# Interface mutations in a nanobody against an excisionase-family DNA-binding protein

Target sequence: MSDTSKQPRLLTVREVADTLRVHRRTAYRLITRGDIKAIKIGTQWRVLEEALLDFIASGWKDAAHRPKPEKGPRQLRLPLDEE

Starting nanobody (VHH) sequence: QVQLVESGGGLVQPGGSLRLSCAASGFTFDDYDISSMGWFRQAPGQGLEAVAAIASGIGFTWYADSVKGRFTISRDNSKNTLYLQMNSLRAEDTAVYYCAARPASDDPKEDPIFDWGQGTLVTVSS

Backbone model:
Amino acid sequence: MSDTSKQPRLLTVREVADTLRVHRRTAYRLITRGDIKAIKIGTQWRVLEEALLDFIASGWKDAAHRPKPEKGPRQLRLPLDEE
Amino acid sequence: QVQLVESGGGLVQPGGSLRLSCAASGFTFDDYDISSMGWFRQAPGQGLEAVAAIASGIGFTWYADSVKGRFTISRDNSKNTLYLQMNSLRAEDTAVYYCAARPASDDPKEDPIFDWGQGTLVTVSS
């Protein structure tokens, strides 16, 4: 008997990218690299909603393993568009 | 500059409730640079514990088992503010609570946390 009482929702690569706010290429790389568990149906990848949540959760849990965070600017921008 | 400022901490009796707020500036919750936001806590003499997170796009929420059913994470995009509603508080919930934003990085070796607030102390004691 499954712990879920509903049919699991399957997400497209585009939906994964939208959820994580990354470009589609990045979502493809996360999936093909195995960072997000996915299944391939024909030629298209699909991601269980649970797998995406697990990926998000693992990122937060992994961050908790770090020493107490430094307070400081992570938003320091290098001049990227200089000619 | 990205800045996160927590508020709402204080002294509360066991069984009580508090709502923590995290005001964000320098970015919006609709920003493509932020994939999720959430809360950590650190009790005296302990390591960090991830408490709850909410995804920026679809809004999936995650909770640590120790707080599931008692805490609720939410956001108000119009106020650029993240909330943590804490109900049925226990002495074990005593900690400094930090708001944090996780970037939309695709590099697994990068720091997984974009920015951190200064923390707000929650003390649960009779």

The target is an excisionase-family DNA binding domain-containing protein from Desulfovibrionaceae, and the sequence may cover only one domain. All structures and outcomes described here are computed predictions, not measurements. Residues are numbered sequentially along each chain, without an antibody numbering scheme.

The site is largely helical. In the starting complex, target W60 lies against binder S36, F40, A50, A53 and A100, while binder F60 covers target L11, E49 and L52. Target R21, in a loop, meets all three complementarity-determining regions (CDRs). Each candidate is made from, and compared with, the baseline, meaning the best design up to that point.

## The loops around target R21

Predicted binding with Y32G+R102T worsens. In the baseline, binder Y32 in CDR1 rests against target R21, and binder R102 in CDR3 grazes target G59 and W60. The candidate cannot be placed on the target with confidence, so its contacts are unknown. Glycine removes the aromatic ring beside the target arginine and may loosen CDR1, but the effects of the two mutations cannot be separated. The starting design remains the baseline.

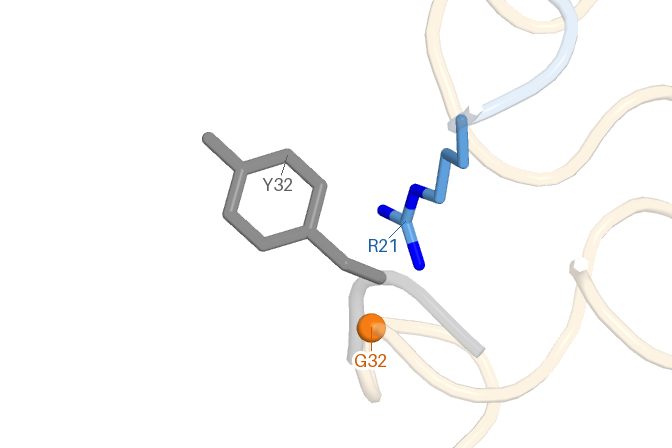
Y32G is shown beside target R21, with the old side chain in gray, the new one in orange and the target in blue. These views use one predicted model apiece and draw its polar contacts as dashes; the text follows the consensus of the predictions, so the two can differ.

Once S56L is introduced, the nanobody is predicted to become a tighter binder. Binder S56 in CDR2 lies against target R21 and hydrogen-bonds to it through the backbone, whereas leucine only brushes it. Elsewhere, binder I34 gains a backbone hydrogen bond to target R21, binder L48 reaches target K68, and binder F60 reaches target T19. The benefit may therefore come from a resettling of the wider interface. S56L is carried forward.

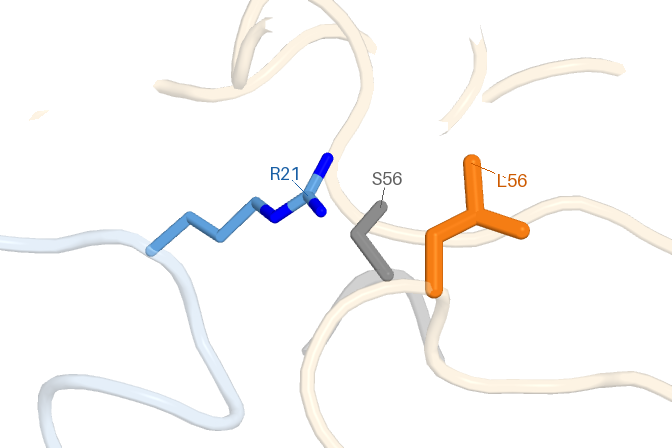
S56L is shown with target R21.

For modelled binding to the target, A104W is very harmful. Binder A104 in CDR3 makes only glancing contact with target R21, and the tryptophan candidate has no reliable bound arrangement. A plausible reading is that an indole ring does not fit where a methyl group sits close to the target loop. Alanine is retained.

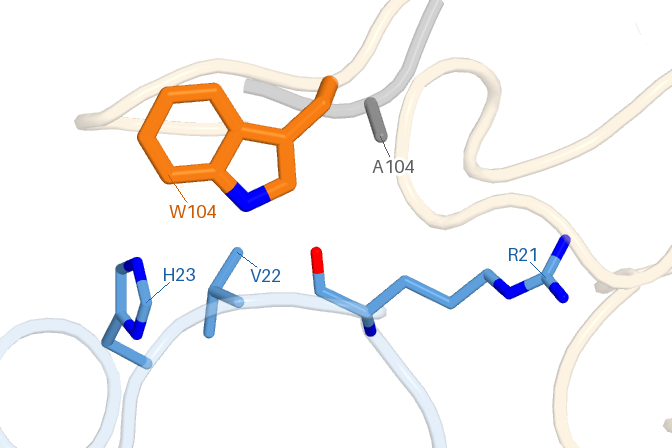
A104W is shown with target R21, V22 and H23.

## The charged residues of CDR3

D111E yields a binder that is expected to grip the target about as firmly as the baseline does. Binder D111 lies against target R66 and forms a salt bridge with it. Glutamate, one methylene longer, keeps the charge and the bridge. Binder D106 gains contact with target V22 and H23, while binder P108 leaves target V22 and F55, and binder K109 leaves target L30. These shifts may offset one another, and the baseline is unchanged.

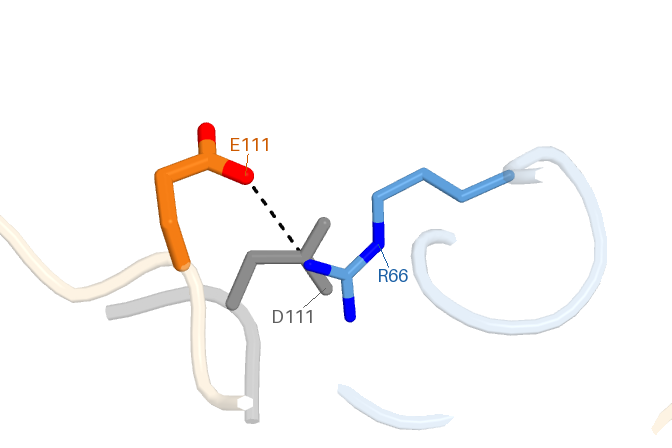
D111E is shown with target R66.

Computed binding with K109D improves. Binder K109 touches target L30 and pairs with target D35, but its positive charge also sits near target R33. Aspartate gives up the lysine's contacts and forms a salt bridge with that arginine, so turning repulsion into attraction is the likely benefit. Binder A104 also settles against target R21 and binder D106 against target V22 and H23, as binder P108 withdraws from target V22, T26 and F55. K109D joins S56L in the baseline.

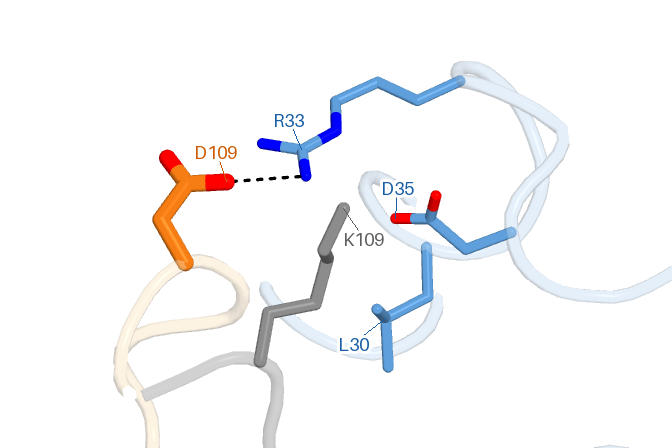
K109D is shown with target L30, R33 and D35.

## The surfaces facing target T19 and its neighbours

Once S35W+S105W is introduced, the nanobody becomes a much weaker binder in the prediction. Binder S35 in CDR1 skims target T19, L20 and R21, and binder S105 in CDR3 skims target V22 and T26. No dependable complex emerges with the tryptophans. Light contact need not mean spare room, and either ring could crowd the interface or distort its own loop. Both serines stay.

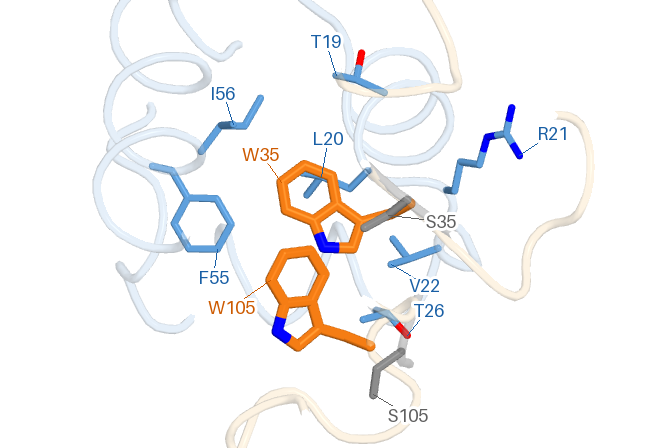
S35W+S105W is shown with target residues including T19, L20, R21, V22 and T26.

For predicted binding, G57S+F114V is strongly detrimental. Binder G57 in CDR2 lightly touches target D18, T19 and R21; serine sits more closely against the latter two and hydrogen-bonds to the backbone of target T19. In CDR3, binder F114 lies on target W60 and A63, contacts that valine exchanges for a backbone hydrogen bond to target R74. Binder R102 and I113 gain contact with target G59 and A63, respectively, but binder D106 loses target V22 and H23, and binder P108 loses target R33. Lost aromatic packing may outweigh the added hydrogen bonds, although replacing glycine could also strain CDR2. Neither mutation is kept.

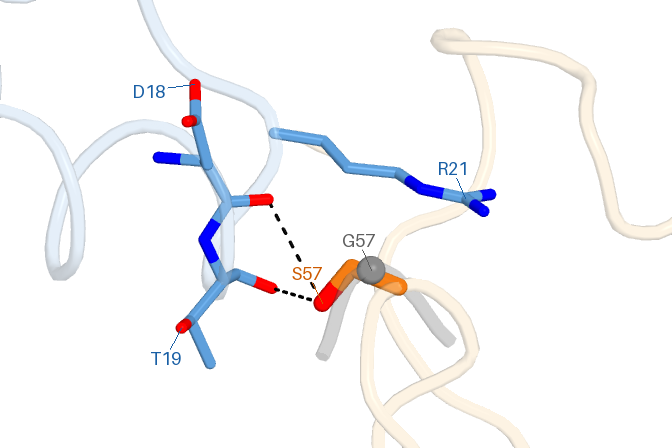
G57S is shown with target D18, T19 and R21.

I58S+D111E yields a binder that is modelled to grip the target more firmly than the baseline. Binder I58 in CDR2 rests on target T19, and serine preserves that contact while adding a hydrogen bond, as suits a partner with a hydroxyl group. Binder D111 only grazes target R66 in this baseline, whereas glutamate lies against it and forms a salt bridge. Binder F60 loses its contact with target T19. The earlier neutral result for D111E points toward I58S, but it precedes K109D and starts from an intact bridge, so either mutation may contribute here. Both are carried forward.

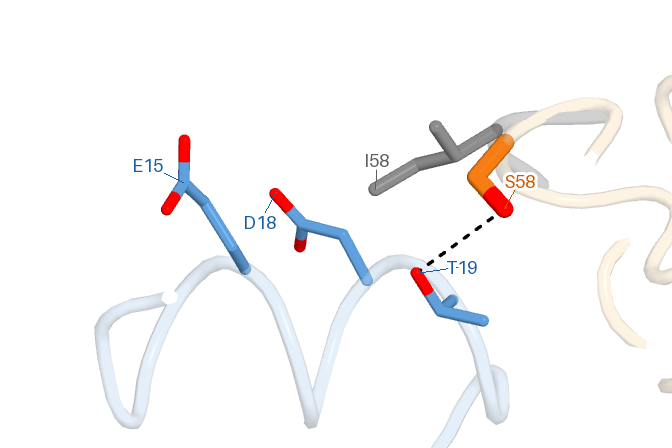
I58S is shown with target E15, D18 and T19.

## The pocket for target W60 and its flanks

Predicted binding with F29D+G38W worsens sharply. Binder F29 makes a backbone hydrogen bond to target R21, and binder G38 just reaches target W60. The candidate's position on the target is too uncertain to assign contacts. The new tryptophan may take up space that target W60 needs, or aspartate may unsettle CDR1 by replacing a hydrophobic residue. The baseline stands.

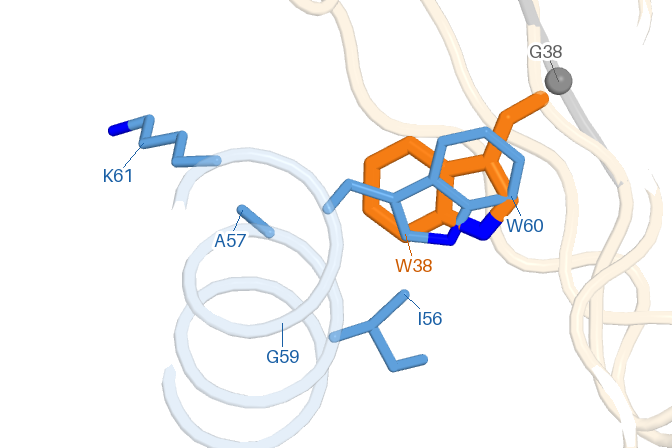
G38W is shown with target I56, A57, G59, W60 and K61, with the candidate superimposed on the earlier design's pose.

Once F114L is introduced, the nanobody is expected to become a weaker binder. Binder F114 contacts both target W60 and A63, whereas leucine keeps only the alanine. Because leucine is also hydrophobic, the loss suggests that the reach or flat face of the aromatic ring matters. Phenylalanine is retained.

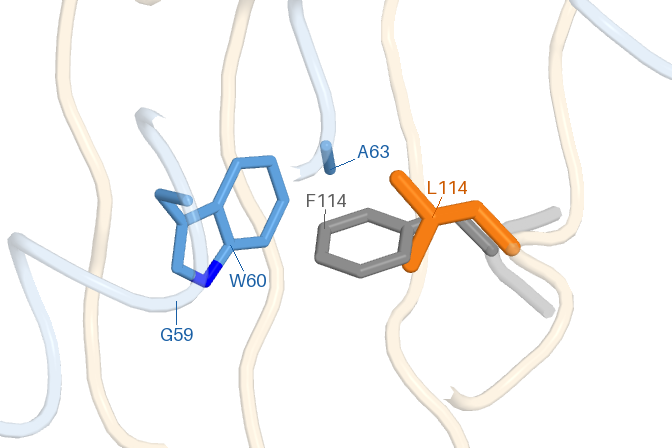
F114L is shown with target G59, W60 and A63.

For computed binding, L56E+E111Y is very harmful. In the current baseline, binder L56 makes a backbone hydrogen bond to target R21. Glutamate lies against that arginine but forms no salt bridge, despite its opposite charge. Tyrosine at binder position 111 gives up the salt bridge to target R66 and only skims that residue and target L20. Binder Y32 also parts from target R21. Disruption at either arginine could explain the result, and the candidate is set aside.

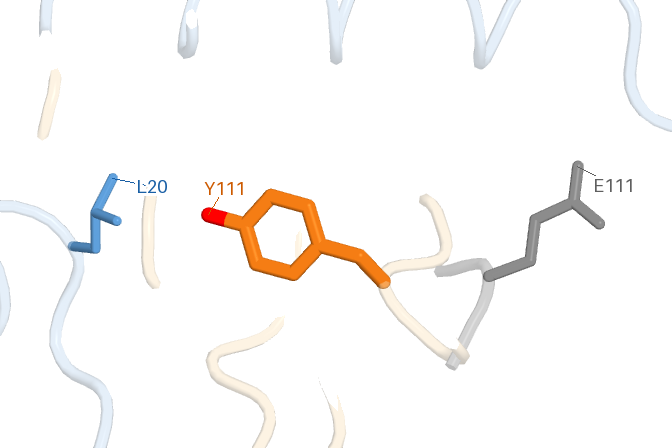
E111Y is shown with target L20, with the previous binder superimposed on the new pose.

F114I yields a binder predicted to grip the target far less firmly than the baseline. Where binder F114 sits against target W60 and A63, isoleucine makes only marginal contact with target A63 and P69. Leucine, isoleucine and valine all lose the target tryptophan at this position. Isoleucine may fare worse than leucine because branching next to the backbone also hinders packing against the alanine. The mutation is not kept.

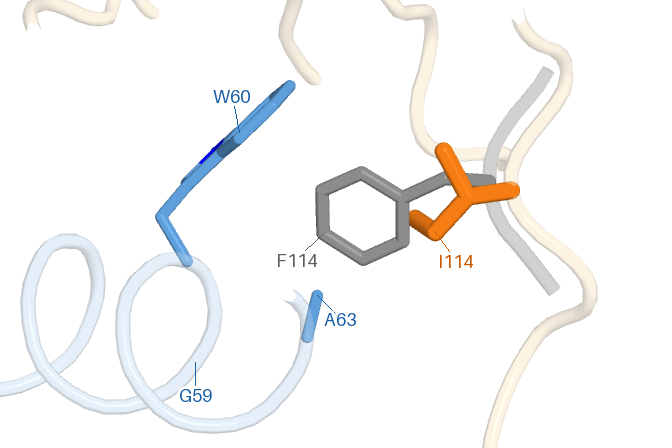
F114I is shown with target G59, W60 and A63.

## The CDR1 and CDR2 face

Modelled binding with I34D worsens greatly. Binder I34 hydrogen-bonds to target R21 through its backbone, and the aspartate candidate gives no trustworthy complex. That bond does not itself require isoleucine, so the contacts alone do not explain the loss. The hydrophobic side chain may hold CDR1 in shape, and it remains in the baseline.

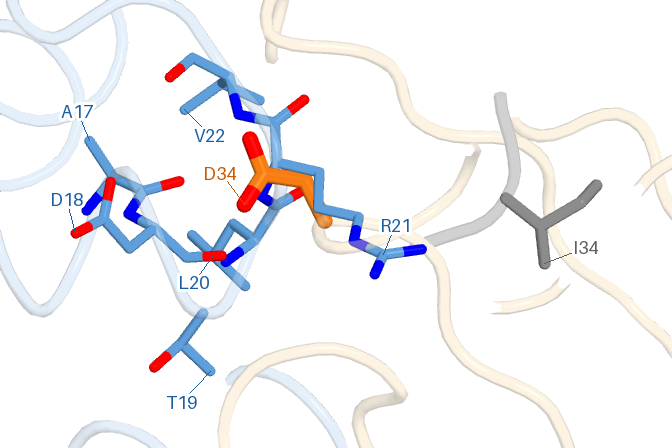
I34D is shown with target A17 through V22, with the candidate superimposed on the earlier design's pose.

Once G57W+F60K is introduced, the nanobody is predicted to become a far weaker binder. Tryptophan presses against target D18, T19 and R21, which binder G57 only brushes. Lysine in place of binder F60 forms a salt bridge with target E49, but abandons target L11 and L52 and brings a positive charge near target R9. The hydrogen bonds from binder L56 to target R21 and from binder S58 to target T19 also disappear. Lost hydrophobic cover, repulsion and displacement of CDR2 may all contribute. Neither mutation is adopted.

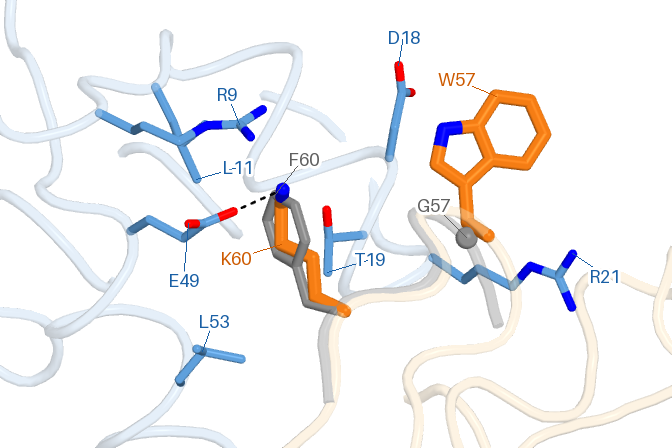
G57W+F60K is shown with target R9, L11, D18, T19, R21, E49 and L53.

For expected binding, F29T+L56K is severely damaging. Binder F29 and L56 both make backbone hydrogen bonds to target R21. Threonine has no persistent target contact, and lysine merely grazes the arginine. Binder Y32 loses target R21 as well, although binder S35 gains a hydrogen bond to the backbone of target L20. The loops appear to release the arginine, whether through a reshaped CDR1, the added positive charge or both. The baseline is unchanged.

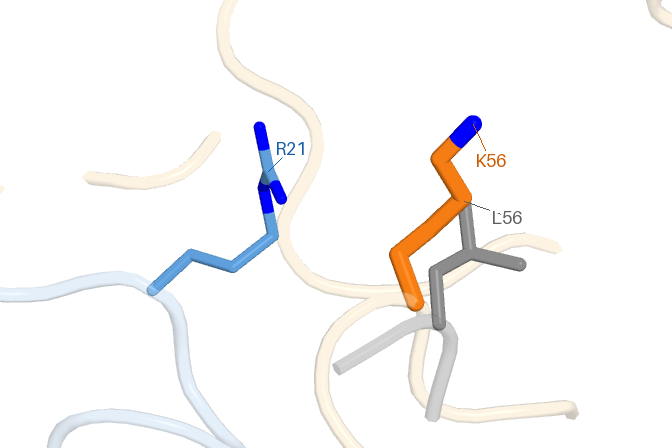
L56K is shown with target R21.

F60Y yields a binder computed to grip the target about as firmly as the baseline. Binder F60 covers target L11, E49 and L52, while tyrosine retains only the glutamate. The contacts do not explain why this costs so little, though an uncharged aromatic ring is preserved. Phenylalanine stays.

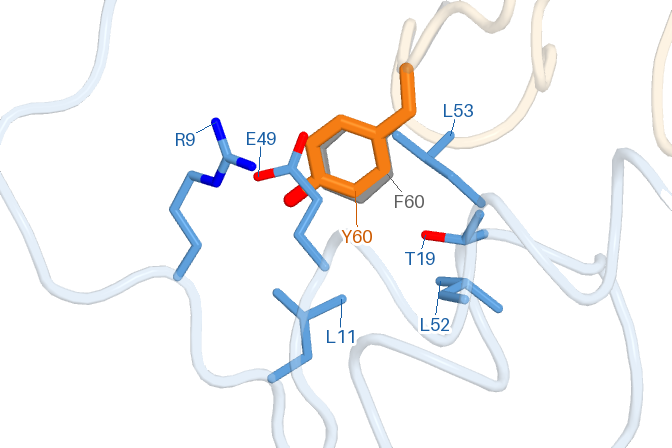
F60Y is shown with target R9, L11, T19, E49, L52 and L53.

Predicted binding with S35T holds. Binder S35 lightly touches target T19, L20 and R21, and threonine forms a hydrogen bond to the backbone of target L20. Binder A104 meanwhile loses contact with target R21, which may cancel any gain. A small hydroxyl-bearing side chain appears to be tolerated, but the mutation is not carried forward.

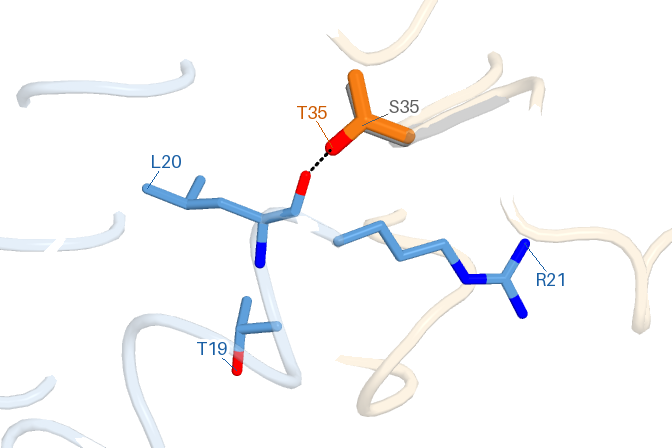
S35T is shown with target T19, L20 and R21.

## The complete interface

The best design overall carries S56L+I58S+K109D+D111E. It is predicted to bind far better than the starting nanobody, and its interface is modelled with confidence.

Final nanobody sequence: QVQLVESGGGLVQPGGSLRLSCAASGFTFDDYDISSMGWFRQAPGQGLEAVAAIALGSGFTWYADSVKGRFTISRDNSKNTLYLQMNSLRAEDTAVYYCAARPASDDPDEEPIFDWGQGTLVTVSS

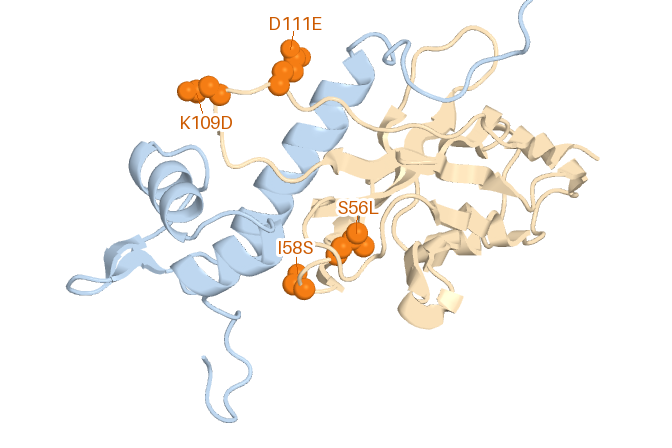
The whole final complex is shown with the target in pale blue, the binder in pale orange and the side chains that differ from the start as orange spheres.

The predictions favor a binder that encloses both W60 and R21 of the target. The tryptophan sits among small residues (binder S36, G38, A50, A53 and A100) and larger ones (binder F40, R102 and F114), with phenylalanine preferred over aliphatic side chains at position 114. The arginine is held by backbone hydrogen bonds from binder F29, D31, I34 and L56 and flanked by binder Y32 and A104. Here the predictions favor hydrophobic side chains at binder positions 34 and 56 and a small one at 104.

Around these anchors, the favored combination has a small hydrogen-bonding residue at binder position 58 for target T19, and acidic residues at binder positions 109 and 111 for target R33 and R66. Either phenylalanine or tyrosine serves at binder position 60.

The predictions disfavor tryptophan at binder position 104, aspartate at 34 and loss of the ring at 114. On the less certain evidence of paired mutations, they also argue against tryptophan at binder positions 35, 38, 57 and 105, charge at 56 or 60, loss of the acid at 111, and removal of the aromatic side chains at 29 and 32.